Our target is a DUF4189 domain-containing protein from Nocardia.

Target sequence: MIAATGCALAISAPAAQAKPYNYGAIALSTSTGLIGYSYDYPDSSSAQARAVRSCGASDCETVVWFANGCGAVAYSNRTGNYSWAYAASRRSAQSKALSYNNSDAYIVHWNCTSNHG

Starting minibinder: MVELRIYRDPRSGDLVASIRLANGRWLPAVIDKDASEEQQASAREDAKRRARRYGGAGARIIDEDEV

The predicted pose of the binder on its target:
């Protein structure tokens, strides 16, 4: 035990795991279904611009941005309805996106910032 | 034709901004009630901008949360 040179380091607690600059976004083209996304950007504006830039269609626009959290997009094949949500956790974001869509909907994209709940 | 309705879900407290397109399809957006004021305000503004993009001058916006 005492020969374990790393024991004391585990107790130091990573105080440097601060949470500023943790913005993300999801952009969507409702005409094509193309999606762009971003995470761990320093502000919501830059996160949104990156998501749109990576989406690849002329009608792409950010549908959700998030700070220290997650976004999700759901789609219903039966109706063509898209829905999206923000929440602090992946499970919550996915659940919210699905619960407001049709019963056949499924998650087509989700992503989180590194320091999400 | 295009209609945006913004409201709080009474069960969860979440902010819901749902766009109904001219063809009757829905695009619900859901923001967790514990999201920052900035996130909620931005979501509300983004939804309004999106509705106007879809429906132009004819887009109807009903924001039940602001009143």
């Amino acid at each position: 035990m005492i020969a374990a040179t790393g024991c004391a380091l585990a107790i130091s607690a990573p105080a440097a795991q601060a949470k500023p600059y943790n913005y993300g976004a999801i952009a969507l083209s409702t005409s094509t279904g193309l999606i762009g996304y971003s995470y761990d950007y320093p502000d919501s504006s830059s996160a949104q611009a990156r998501a749109v830039r990576s989406c690849g269609a002329s009608d792409c626009e950010t549908v959700v941005w998030f700070a220290n959290g997650c976004g999700a997009v759901a789609y219903s094949n039966r109706t063509g309805n898209y829905s999206w949500a923000y929440a602090a956790s992946r499970r919550s974001a996915q659940s919210k996106a699905l619960s407001y869509n049709n019963s056949d909907a499924y998650i087509v994209h989700w992503n989180c910032t590194s320091n999400h709940g | 034709m295009v209609e945006l309705r913004i409201y709080r879900d009474p069960r969860s407290g979440d902010l819901v901004a749902s766009i109904r397109l001219a063809n009757g399809r829905w695009l619900p957006a859901v923001i967790d009630k514990d999201a920052s004021e900035e996130q909620q305000a931005s979501a509300r503004e983004d939804a309004k901008r999106r509705a106007r993009r879809y429906g132009g001058a004819g887009a109807r916006i009903i924001d039940e949360d602001e009143v």

Every structure and outcome here came from computation, and none was measured in the laboratory.

## Position 9

The first variant changed D to M at position 9, on the binder's first strand. It ranked far worse than the starting design, our initial reference. The aspartate had hydrogen-bonded to target Y100 and rested against it. Methionine lacks that carboxylate, which may have mattered here, but the variant could not be placed reliably on the target.

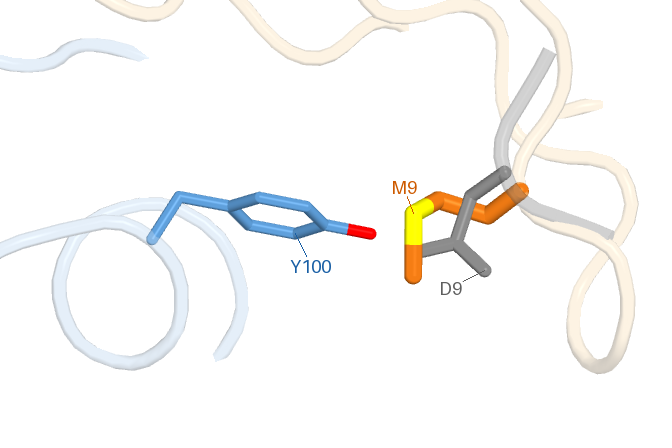
D to M at position 9 beside target Y100, with the old side chain gray, the new one orange and the target blue. In every panel, a dashed line is a polar contact in that particular model; some don't hold up in repeat predictions, and the text doesn't count them.

## Position 27

Changing L to A at position 27, on the third strand, made the design rank worse. Leucine had touched target Y82 and W84, whereas alanine reached only W84. A methyl group was probably too small to cover both rings.

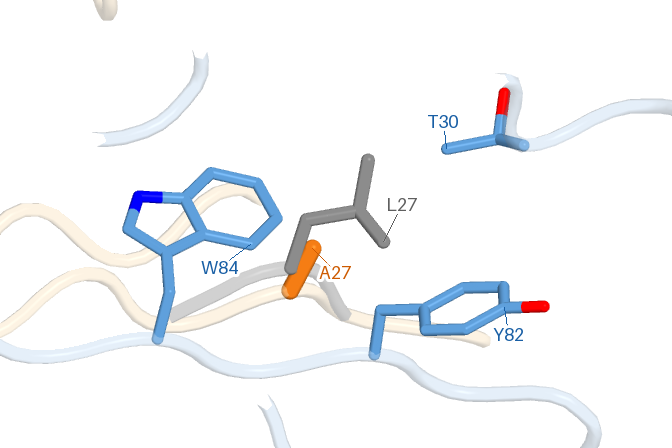
L to A at position 27, with target T30, Y82 and W84.

## Position 16

Next came V to R at position 16, on the second strand, which ranked far worse. Valine had sat against target Y100. No trustworthy complex emerged with arginine, perhaps because a long, charged side chain suited that snug contact poorly.

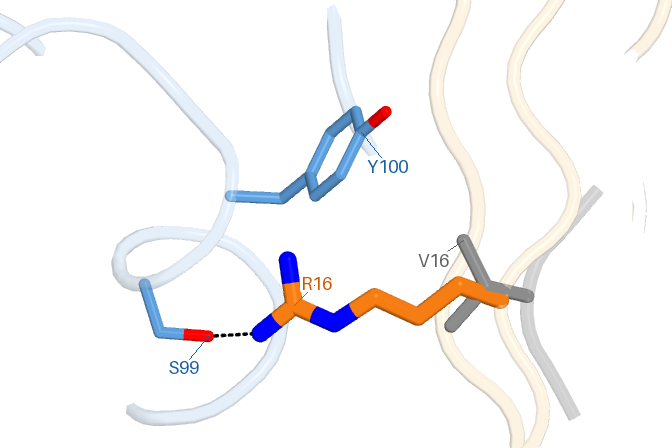
V to R at position 16, near target S99 and Y100.

## Positions 7 and 39

This variant paired Y to F at position 7, on the first strand, with Q to M at position 39, in the helix. It ranked better and became the reference. Phenylalanine settled against target Y100, which tyrosine had only grazed. Methionine kept glutamine's contacts with target W65 and Y86 and added F66. Nonpolar packing on these rings plausibly helped, though we cannot divide the credit.

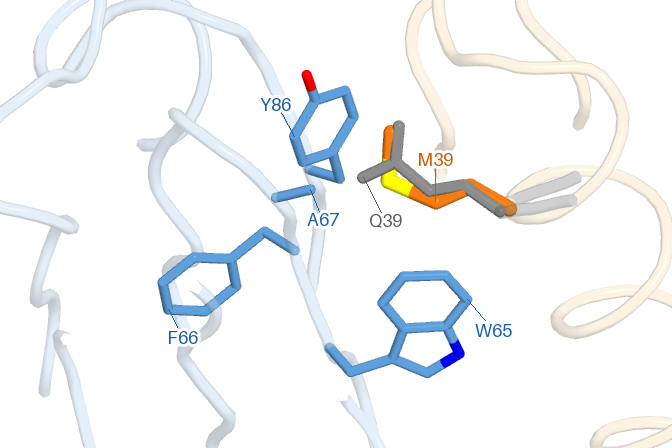
Q to M at position 39, among target W65, F66 and Y86.

## Positions 29, 32 and 54

With A to R at position 29, D to V at position 32 and Y to L at position 54, the design ranked far worse. In the reference, the strand alanine had touched target W84, the loop aspartate had formed a salt bridge with K96, and the helix tyrosine had hydrogen-bonded to T30. The variant's placement was uncertain, and any of the mutations could have been responsible.

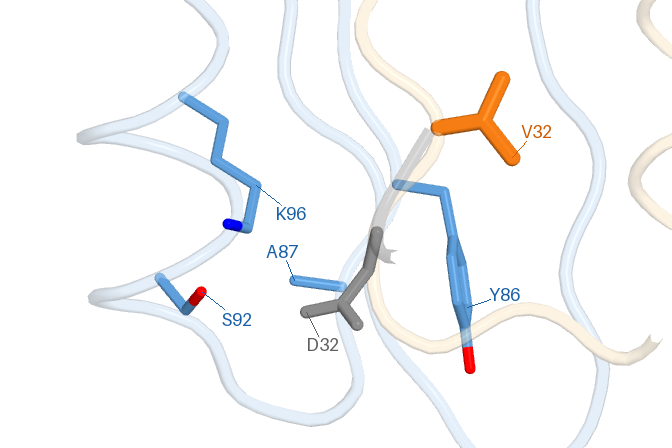
D to V at position 32, overlaid on the reference pose near target Y86, A87 and K96.

## Positions 7, 29 and 38

Combining F to Y at position 7, A to S at position 29 and E to D at position 38 gave a variant that ranked worse. Serine gained a hydrogen bond to target W84, but binder R50 lost contact with that ring. Tyrosine only brushed target Y100, and the shorter helix aspartate scarcely reached W65. The lost packing may have outweighed the new bond.

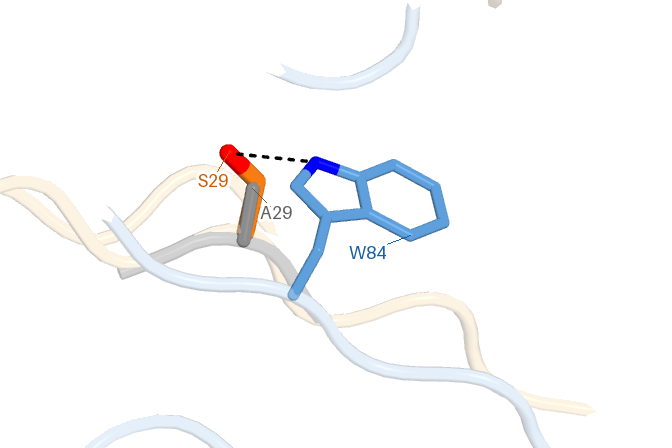
A to S at position 29, beside target W84.

## Positions 27, 35 and 38

Here the mutations were L to I at position 27, A to I at position 35 and E to D at position 38. Together they ranked far worse. Binder I35, in a loop, extended its reach from target Y86 to A87 and A88, but I27 lost target Y82 and D38 lost W65. A backbone hydrogen bond to target N81 also disappeared, suggesting that the third strand sat less well.

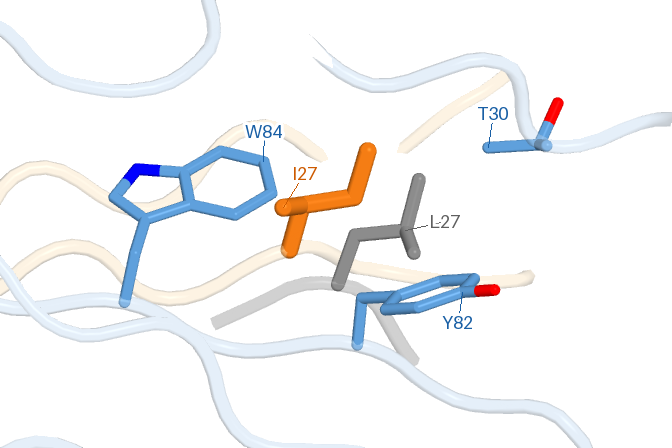
L to I at position 27, with target T30, Y82 and W84.

## Position 39

On its own, M to F at position 39 ranked far worse. Flexible methionine had fitted among target W65, F66 and Y86. Phenylalanine yielded no dependable arrangement, possibly because a rigid ring could not adapt to the same space.

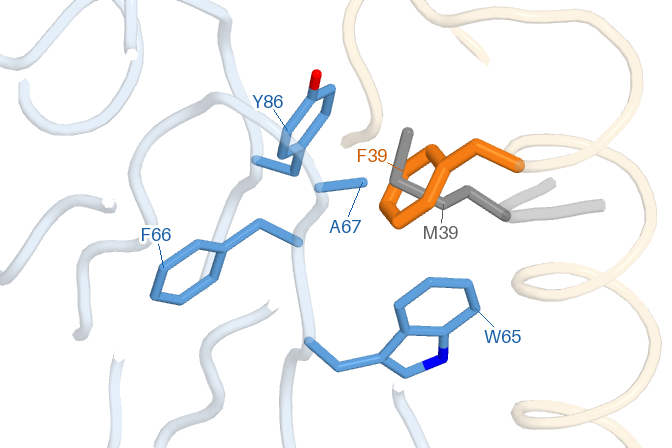
M to F at position 39, among target W65, F66 and Y86.

## Positions 29 and 50

The pairing of A to V at position 29 with R to K at position 50 ranked far worse. Valine touched target W84, as alanine had. In the helix, lysine kept the hydrogen bond to target T62's backbone but lost arginine's salt bridge with E61 and its packing against W84. Arginine's broad, flat tip may serve both partners better, although valine's bulk could also have hurt.

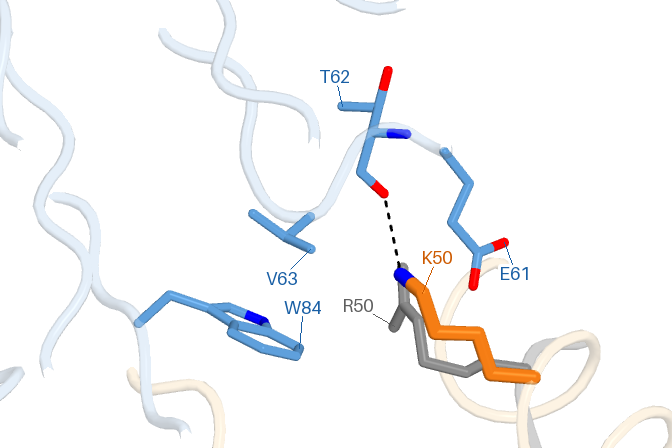
R to K at position 50, with target E61, T62 and W84.

## Positions 29 and 39

A variant carrying A to W at position 29 and M to S at position 39 ranked far worse. Its position on the target remained unresolved. Tryptophan may have crowded target W84 where alanine had fitted, while serine offered little to replace methionine's packing against the target's aromatic rings.

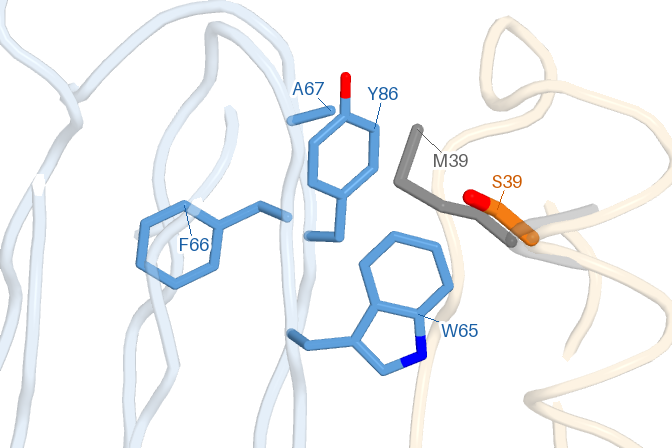
M to S at position 39, overlaid on the reference pose near target W65, F66 and Y86.

## Position 28

With P to N at position 28, on the third strand, the design ranked far better and became the reference. Proline had lain against target S83 and Y100 and paired its backbone with W84. Asparagine paired with both Y82 and W84 and hydrogen-bonded to the backbone of Y100. Binder W26 also gained a backbone bond to target Y82.

Why might one residue matter so much? Proline has no backbone NH to donate, so replacing it probably let the binder and target strands pair more completely.

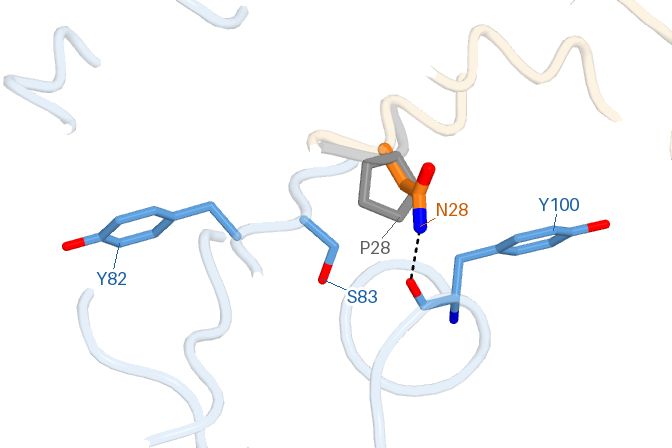
P to N at position 28, with target Y82, S83 and Y100.

## Positions 26, 66 and 67

The next variant combined W to L at position 26, E to P at position 66 and V to Q at position 67. It ranked better, and all three were carried into the new reference. On the third strand, leucine kept tryptophan's contacts with target N81 and Y82. The two tail positions made no lasting target contact before or after, so the contacts do not explain this gain.

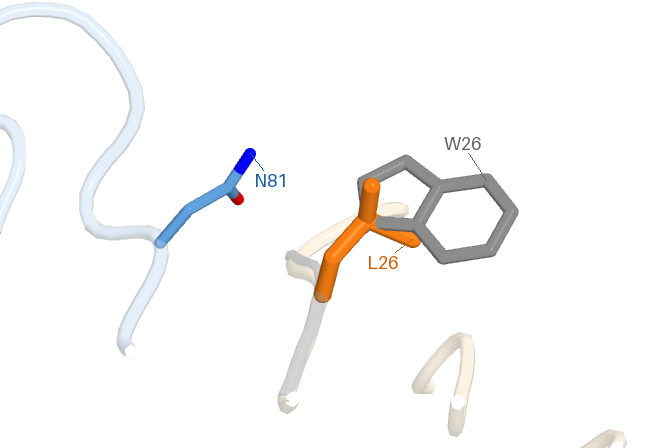
W to L at position 26, beside target N81.

## Positions 9, 26 and 53

Together, D to M at position 9, L to Q at position 26 and R to K at position 53 ranked about the same, so the reference stayed. Glutamine preserved the backbone bonds to target N81 and Y82, and lysine preserved the helix's salt bridge to E61. Methionine lost the hydrogen bond to target Y100. Recall that this mutation alone had ranked far worse in the starting design, so its cost seems to depend on the surrounding sequence.

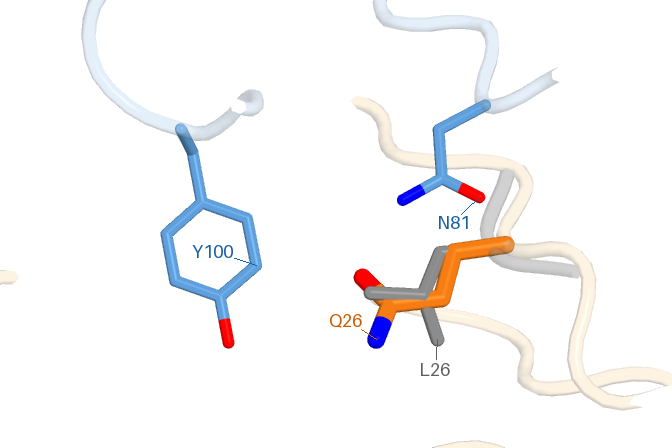
L to Q at position 26, with target N81 and Y100.

## Positions 39 and 50

After M to L at position 39 and R to E at position 50, the design ranked worse. Leucine retained target W65 and Y86 but missed F66. Glutamate gave up arginine's contacts and put a negative charge near target E61. Repulsion and reduced packing could both have contributed.

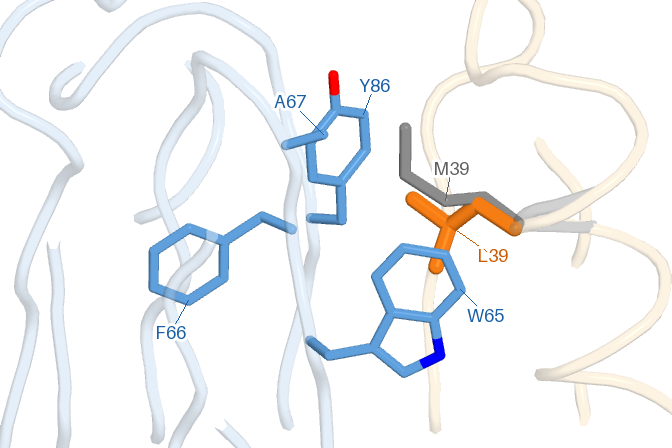
M to L at position 39, among target W65, F66 and Y86.

## Positions 26, 30 and 39

Changing L to R at position 26, V to I at position 30 and M to Q at position 39 left the ranking essentially unchanged, and none was kept. Side-chain contacts with target N81, A85 and F66 were lost, yet both strand positions retained their backbone hydrogen bonds. That pairing may have mattered more, and methionine was evidently dispensable in this combination.

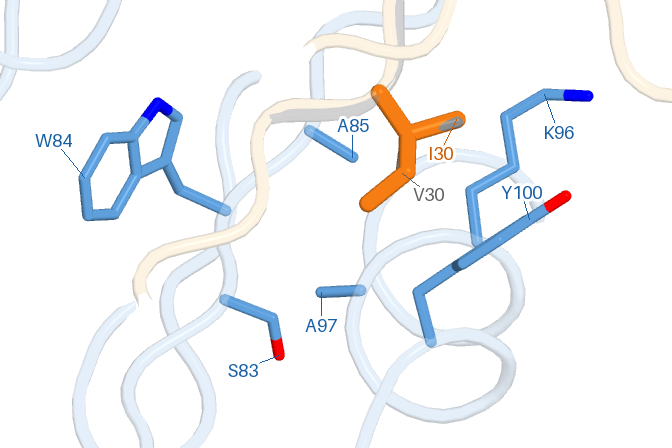
V to I at position 30, with target W84, A85, K96 and Y100.

## Positions 16, 29 and 30

A variant with V to D at position 16, A to V at position 29 and V to W at position 30 ranked far worse. The original small residues had nestled against target W84, A85, K96 and Y100. No reliable complex was predicted, so a buried charge and crowding remain only plausible explanations.

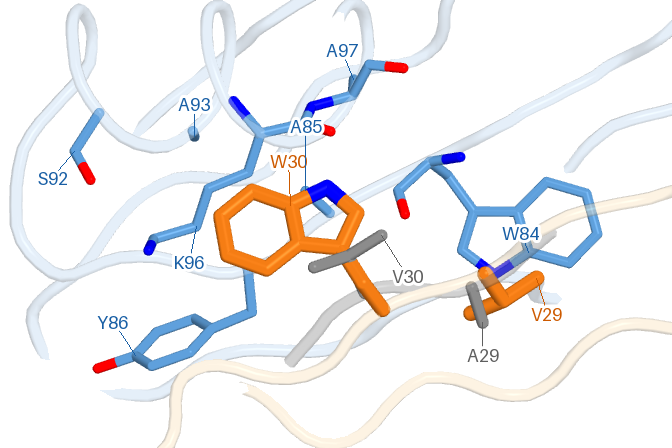
V to W at position 30 and A to V at position 29, overlaid on the reference pose near target W84, A85, Y86 and K96.

## What this target wants

The best design carried Y to F at position 7, W to L at position 26, P to N at position 28, Q to M at position 39, E to P at position 66 and V to Q at position 67. It ranked far better than the start, and its interface was predicted with confidence.

Final sequence: MVELRIFRDPRSGDLVASIRLANGRLLNAVIDKDASEEMQASAREDAKRRARRYGGAGARIIDEDPQ

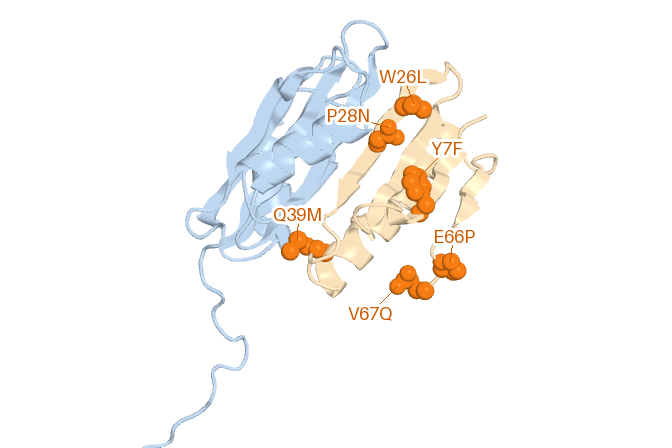
The final complex, with the target pale blue, the binder pale orange and side chains that differ from the start shown as orange spheres.

So what should we take away? The predictions favored a binder strand whose backbone paired with target Y82, W84 and Y86, with asparagine in place of proline at position 28. Along that strand they favored leucine at 27, alanine at 29 and a modest aliphatic residue at 30, while position 26 tolerated varied side chains.

Around it, the favored design set nonpolar F7 and V16 against target Y100, and flexible M39 among target W65, F66 and Y86, although glutamine could also serve at 39. Its charges complemented the target's: binder D14 and D32 met K96, while R49, R50 and R53 met E61.

The predictions argued against arginine at 16, alanine at 27 and phenylalanine at 39. Less certainly, because these mutations came in combinations, they also disfavored enlarging position 29, putting tryptophan at 30, shortening the glutamate at 38 and replacing the arginine at 50.